The target is a GNAT family acetyltransferase from Bacteroidales, possibly a single domain of the protein.

Target sequence: MMDWMYSIENLHKQMEKEGHIYYIAYEECEAAGYVSIRQEDKDLFHLEKIYVIPYYQKYHLGRQLFQQAIKGIKELHPAPCRMELNVNRNNPALGFYEHMGMKKVREGDFPIGNGYYMNDYIMGLDI

Starting nanobody, numbered sequentially along the chain: QVQLVESGGGLVQPGRSLRLSCAASGYISALSLMAWYRQAPGKQRELVASINFLGSTYYADSVKGRFTISRDNGKNTVYLQMNSLKPEDTAVYYCNVRPEGYWGQGTQVTVSS

In silico complex, binder last:
Amino acid sequence: MMDWMYSIENLHKQMEKEGHIYYIAYEECEAAGYVSIRQEDKDLFHLEKIYVIPYYQKYHLGRQLFQQAIKGIKELHPAPCRMELNVNRNNPALGFYEHMGMKKVREGDFPIGNGYYMNDYIMGLDI
Amino acid sequence: QVQLVESGGGLVQPGRSLRLSCAASGYISALSLMAWYRQAPGKQRELVASINFLGSTYYADSVKGRFTISRDNGKNTVYLQMNSLKPEDTAVYYCNVRPEGYWGQGTQVTVSS
Repeated sequence: MMDWMYSIENLHKQMEKEGHIYYIAYEECEAAGYVSIRQEDKDLFHLEKIYVIPYYQKYHLGRQLFQQAIKGIKELHPAPCRMELNVNRNNPALGFYEHMGMKKVREGDFPIGNGYYMNDYIMGLDI
Repeated sequence: QVQLVESGGGLVQPGRSLRLSCAASGYISALSLMAWYRQAPGKQRELVASINFLGSTYYADSVKGRFTISRDNGKNTVYLQMNSLKPEDTAVYYCNVRPEGYWGQGTQVTVSS
């Protein structure tokens, strides 16, 4: 049995679509996951999407995509800034973001009708 | 309670070097953003350099190529190596940690012939 580390050193293509910037992770020429960022204000960026294909869902690839988002932001904005993201409070990924150093900075209540609400956390990280 | 203590300042001639240190007296997250600021008399405090937990660095244009920021997470310490010092670098230098918002009391650097 082989211990295998996944990396995003083969991030071959950055895609810009509607002001979003994507970083795609490749493993042996196959896409394994992606992350996207968008600048929201002068010193504020938003991590819009992060996805790892189920076969590759190990802590290492998710962590590498998260760190690539930070690296991509710092190439655009070297001075100190903030990266934020939205996550449903019941989403299992919340623990992952906390492990990566993000902290809850706000909550949002979104009415969905008939007196019910959906709650998202807004997580932040200074970079 | 966490205190940031800067050291390494002093009076030096132009062209010389100084190494500033900033040590925390308590817990600082290894994931914090660490920075050096400076304030000259009559001027606003300005960002000089920063380093995040991934090792990404930023330098103000006025110090780029002459100053180097580094950190030692094991010692909760951030450093500023200042080479080729100029009179314009004369200021009180402060270290800062975010998001915690801690500031040191500052260390004076004076560059004068």

All structures and binding outcomes here are predictions from computed models, not measurements.

## Round 1: L54Y+P99Q

The binder's L54, in CDR2, rests against Q67 and I70 on a target helix, while P99, in CDR3, only grazes the target's D126. The L54Y+P99Q variant is predicted to underperform the starting design, which remains the incumbent. No reliable bound arrangement emerges. Tyrosine may be too bulky beside the helix, or losing proline may loosen CDR3, but the two effects cannot be separated.

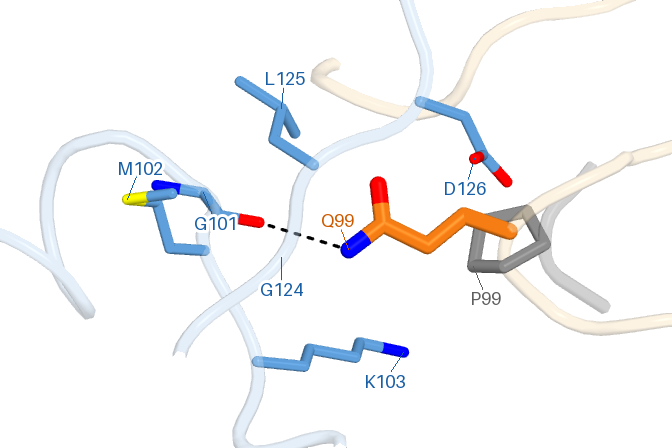
P99Q near target residues G101 to K103 and G124 to D126, with the old side chain gray, the new one orange and the target's residues blue. These views use one predicted model apiece and draw its polar contacts as dashes; some don't hold up in repeat predictions, and the text doesn't count them.

## Round 2: P99R

The same binder proline, at the fringe of the target's D126, now becomes arginine on its own. If we introduce P99R, the model gives looser binding, so the incumbent stays. The variant cannot be placed with confidence. Arginine could in principle pair with D126, but a long, charged side chain may fit poorly here, with the target's R82 also nearby.

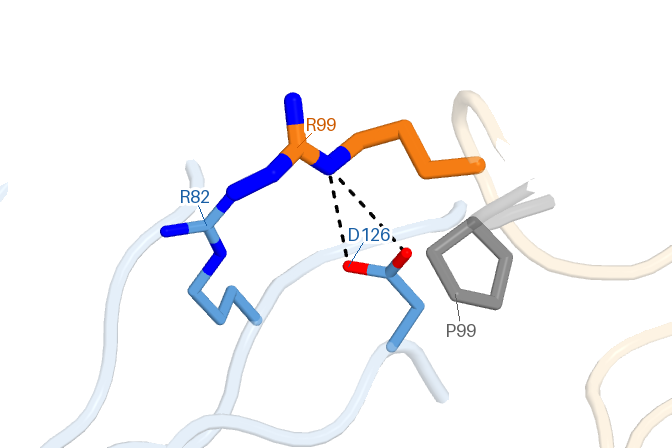
P99R beside the target's R82 and D126.

## Round 3: S56I

S56 in the binder's CDR2 just brushes the target's K74. Should S56I be made, predicted recognition of the target continues essentially unaltered, and the replacement is not kept. Isoleucine lies against the target's K71 and K74, plausibly along the nonpolar stems of these lysines, and the binder's R98 gains a salt bridge to the target's D126. Why these additions bring no net gain is unclear.

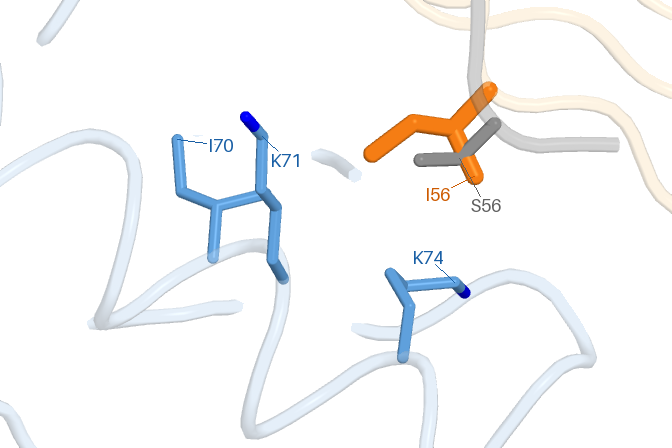
S56I with the target's I70, K71 and K74.

## Round 4: R98Y+E100D

Both replacements fall in the binder's CDR3, where R98 leans on the target's D126 and E100 has no consistent contact. The variant's predicted binding falls far below the incumbent's, and it is dropped. The model finds no convincing complex. One replacement removes a positive charge beside D126 and the other shortens an acidic side chain, and this round cannot say which matters.

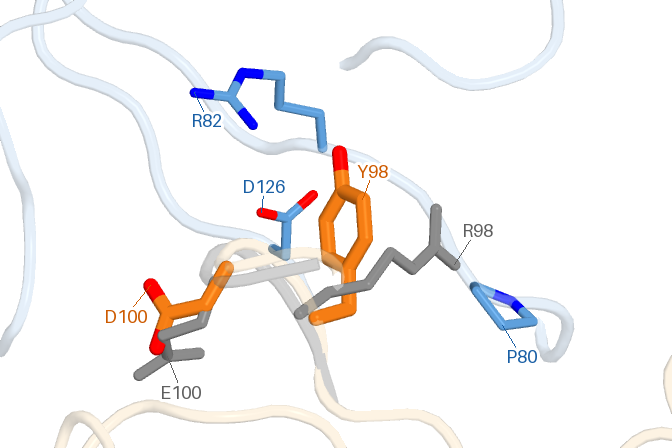
R98Y+E100D laid onto the earlier design's pose, near the target's P80, R82 and D126.

## Round 5: F53L+P99S

The binder's F53, in CDR2, sits against the target's I70 and L125, and P99 lightly touches D126. With F53L+P99S, we see much tighter predicted binding, and this variant becomes the incumbent. L53 meets the same two hydrophobic residues, and S99 still only skims D126, so the contacts do not explain the gain. Leucine may fit between helix and strand more comfortably than a rigid ring, or a small serine may let CDR3 settle. The credit belongs to the pair.

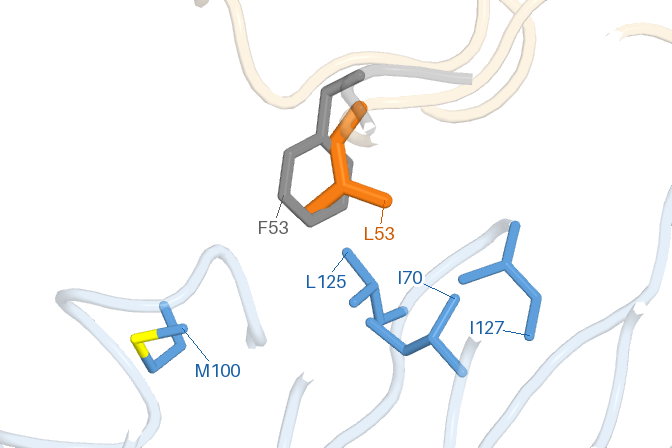
F53L among the target's I70, M100, L125 and I127.

## Round 6: L33I+Y58S

L33, in the binder's CDR1, contacts the target's P80, D126 and I127, while Y58 in CDR2 covers the target loop of P78, A79 and P80. Should both be replaced, recognition is expected to deteriorate sharply, so the incumbent stands. No dependable binding mode is found. Serine gives up the broad ring that suits a proline-rich surface, and isoleucine branches closer to the backbone than leucine. Either could undermine the hold around P80.

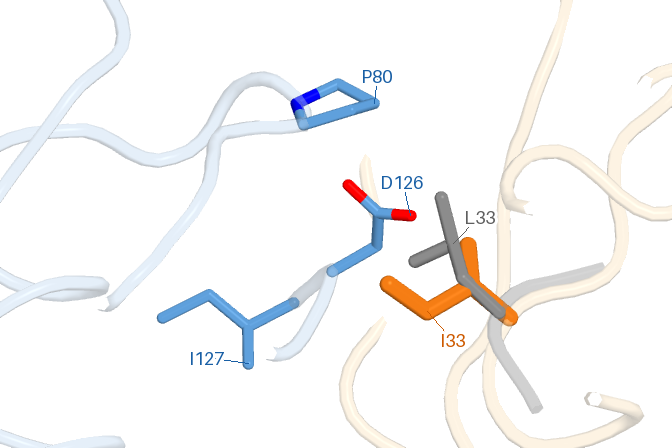
L33I laid onto the earlier design's pose, with the target's P80, D126 and I127.

## Round 7: N52V

The binder's N52, in CDR2, lies against the target's I127. The N52V variant is predicted to bind far less well than the incumbent and is discarded. Its position on the target is uncertain. Although valine looks like a natural partner for isoleucine, it is branched next to the backbone and cannot form side-chain hydrogen bonds. Asparagine may be needed to shape the turn that presents the binder's L53 and L54.

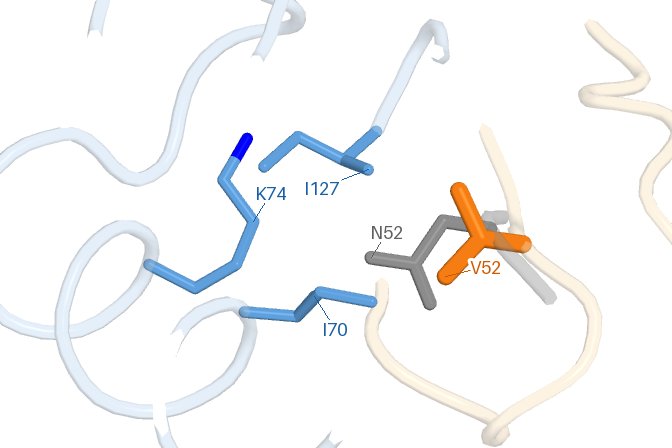
N52V laid onto the earlier design's pose, near the target's I70, K74 and I127.

## Round 8: L31M+S56F

L31 in the binder's CDR1 touches the target's M100 and G101, and S56 is at the edge of K74. Introducing L31M+S56F gives much looser binding in the model, and neither is retained. Neither new side chain holds a stable contact, and the nanobody shifts: its L33 and framework L47 leave the target's P80, and its L53 leaves I70. A phenyl ring may be awkward beside the lysines, or flexible methionine may anchor CDR1 poorly.

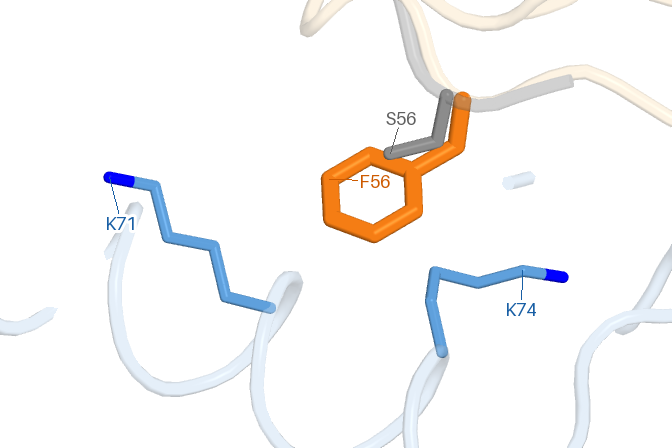
S56F with the target's K71 and K74.

## Round 9: L54Q+R98H

In the incumbent, L54 spans Q67, I70 and K71 of the target helix, and R98 lightly touches the target's P80, C81 and D126. With L54Q+R98H, predicted recognition deteriorates, and the incumbent holds. Q54 keeps only I70, and H98 rests on P80. The binder's L31 also loses the target's G101, and L53 loses I70 and L125. Polar glutamine may seal this hydrophobic patch less well than leucine, though histidine could share the blame.

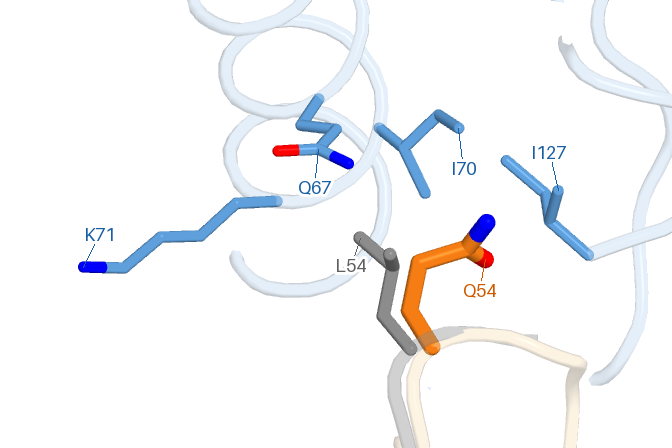
L54Q with the target's Q67, I70, K71 and I127.

## Round 10: L33F+Y58S

The binder's L33, against the target's P80, D126 and I127, now becomes aromatic, while Y58, over P78 to P80, again becomes serine. The variant is computed to underperform the incumbent by a wide margin and is set aside. It has no trustworthy placement. Y58S is shared with round 6, which makes the missing ring a suspect, although both replacements of L33 could be harmful too.

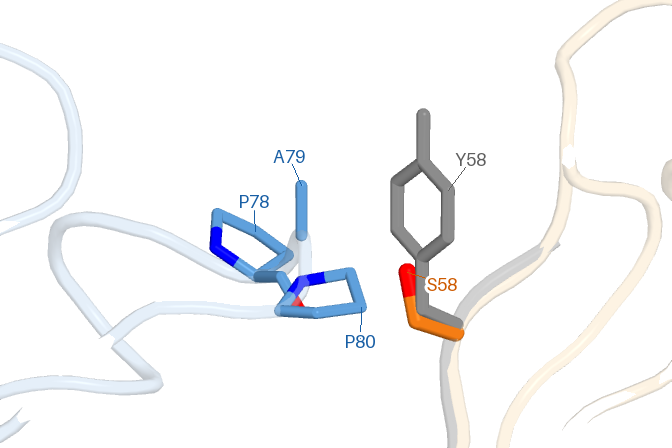
Y58S laid onto the earlier design's pose, beside the target's P78, A79 and P80.

## Round 11: L54R+Y58G

These CDR2 replacements change the binder's L54, against the target's Q67, I70 and K71, and Y58, against the P78 to P80 loop. If we introduce them, we expect far looser binding, and the incumbent is unchanged. The model cannot settle on a complex. Arginine would bring positive charge near the target's R63 and K71, and glycine leaves nothing to cover the prolines, so both are plausible causes.

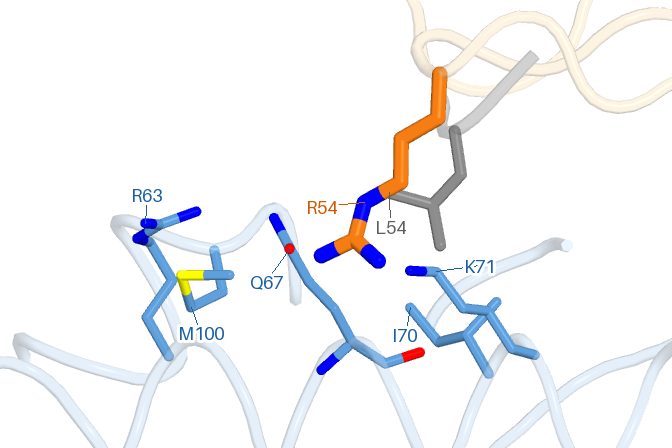
L54R laid onto the earlier design's pose, with the target's R63, Q67, I70, K71 and M100.

## Round 12: L31Y

The binder's L31 meets the target's M100 and G101, where a helix gives way to a loop. Should L31Y be made, predicted recognition improves, and the variant takes over as the incumbent. Tyrosine keeps both contacts and adds a hydrogen bond to the backbone of the target's H99. The gain belongs to this replacement alone, probably because the ring covers the surface while the hydroxyl reaches a backbone group exposed at the helix end.

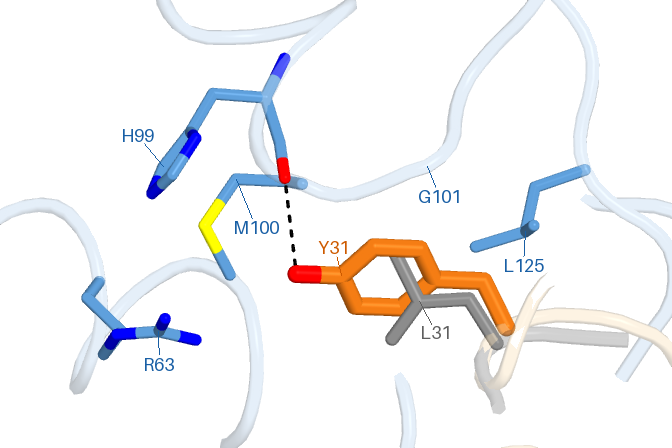
L31Y with the target's R63, H99, M100, G101 and L125.

## Round 13: S50K+L54Y

The binder's S50 makes glancing contact with the target's P80, and L54 lies along Q67, I70 and K71. This variant's modelled binding is far weaker than the incumbent's, so it is not adopted. No credible bound structure results. Lysine may crowd the space beside P80 and bury a charge. L54Y also appears in round 1, but it is never tested alone.

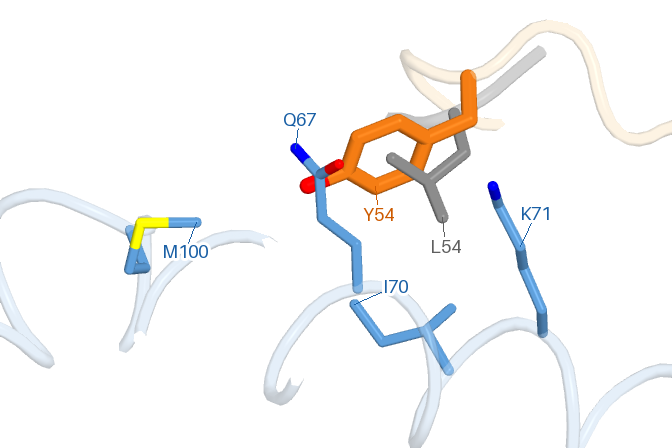
L54Y laid onto the earlier design's pose, with the target's Q67, I70, K71 and M100.

## Round 14: Y31W+E100Y

The binder's Y31 bonds to the target's H99 backbone and touches M100 and G101, while the binder's E100 now forms a salt bridge with the target's K103. With Y31W+E100Y, we see much looser predicted binding, and the incumbent remains. W31 reproduces the tyrosine's contacts, hydrogen bond included, whereas Y100 merely rests against K103. The lost charge pair is the more visible explanation, though tryptophan's bulk may also carry a cost.

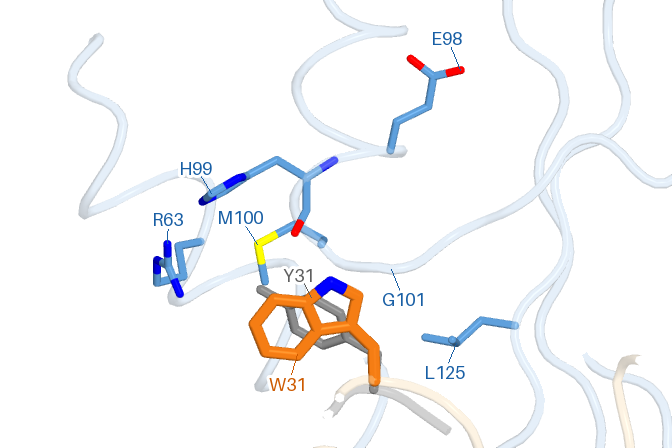
Y31W with the target's R63, E98 to G101 and L125.

## Round 15: S56I+R98Y

The binder's S56 has no lasting contact in the incumbent, and R98 lies against the target's P80 and D126. Should both be replaced, recognition is predicted to improve, giving a new incumbent. I56 reaches the target's K71 and K74, and Y98 keeps P80 and D126, although the binder's S99 loses a backbone hydrogen bond to D126. Added nonpolar contact with the lysine stems and the proline may outweigh that loss.

S56I alone is neutral in round 3, and R98Y is part of the unfavorable pair in round 4. Their effects may therefore depend on the surrounding sequence, or E100D may be the cause of that earlier drop.

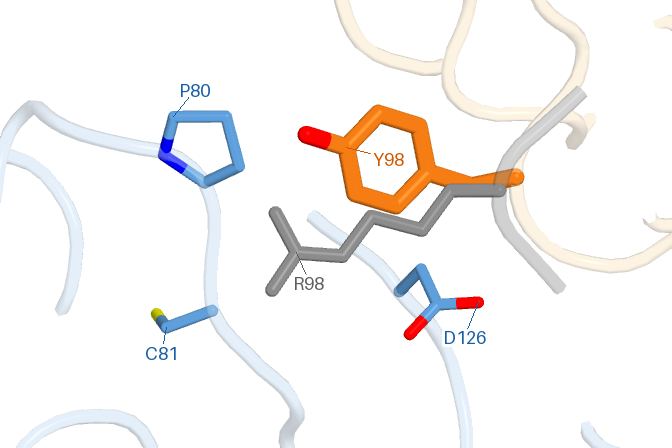
R98Y with the target's P80, C81 and D126.

## Round 16: S50A+Y98K

The binder's S50 grazes the target's P80, and Y98 contacts both P80 and D126. The variant is predicted to underperform the incumbent and is not carried forward. A50 still only skims P80, K98 keeps D126 but loses P80, and the binder's I56 slips off the target's K71. Covering the proline may be worth more than a positive charge beside the aspartate, though the lost serine hydroxyl could contribute.

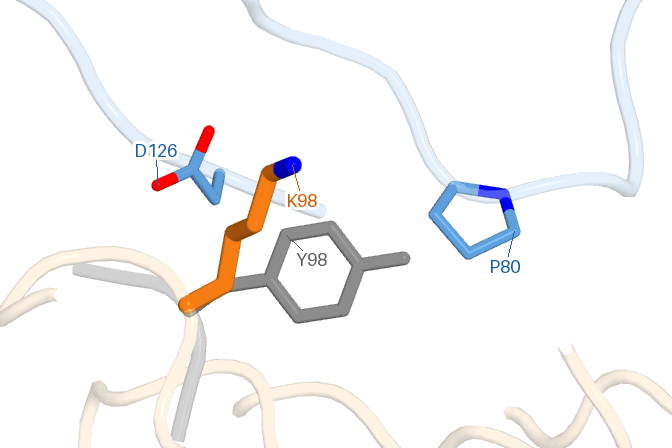
Y98K with the target's P80 and D126.

## The final design and what the target favors

The best design is the incumbent from round 15, carrying L31Y+F53L+S56I+R98Y+P99S. Its predicted binding is far better than the starting nanobody's, and its interface is modelled with confidence.

Final sequence: QVQLVESGGGLVQPGRSLRLSCAASGYISAYSLMAWYRQAPGKQRELVASINLLGITYYADSVKGRFTISRDNGKNTVYLQMNSLKPEDTAVYYCNVYSEGYWGQGTQVTVSS

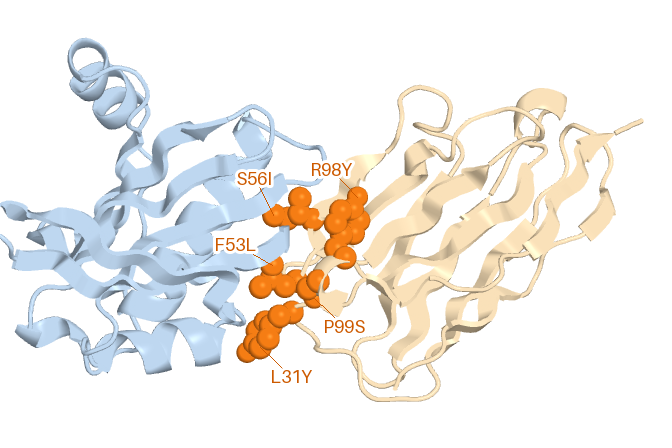
The whole final complex, with the target pale blue, the binder pale orange and side chains that differ from the start as orange spheres.

The predictions favor a largely nonpolar binding surface. Around the target's P78 to P80 loop, they favor the binder's L33 and L47 with tyrosines at 58 and 98. Along the target helix from Q67 to K74, they favor aliphatic side chains: leucines at binder positions 53 and 54, which share I70, and isoleucine at 56 against the lysines. Binder position 31 suits tyrosine, which reaches the target's H99 backbone, and position 52 prefers asparagine to valine beside the target's I127. Serine at 50 and 99 and glutamate at 100 are the best-supported choices at those binder positions.

The clearest replacements to avoid are N52V and P99R, each unfavorable on its own. The predictions also discourage shrinking Y58, changing L33, placing polar, charged or aromatic residues at 54, and putting lysine at 50 or phenylalanine at 56, though these warnings all rest on paired replacements.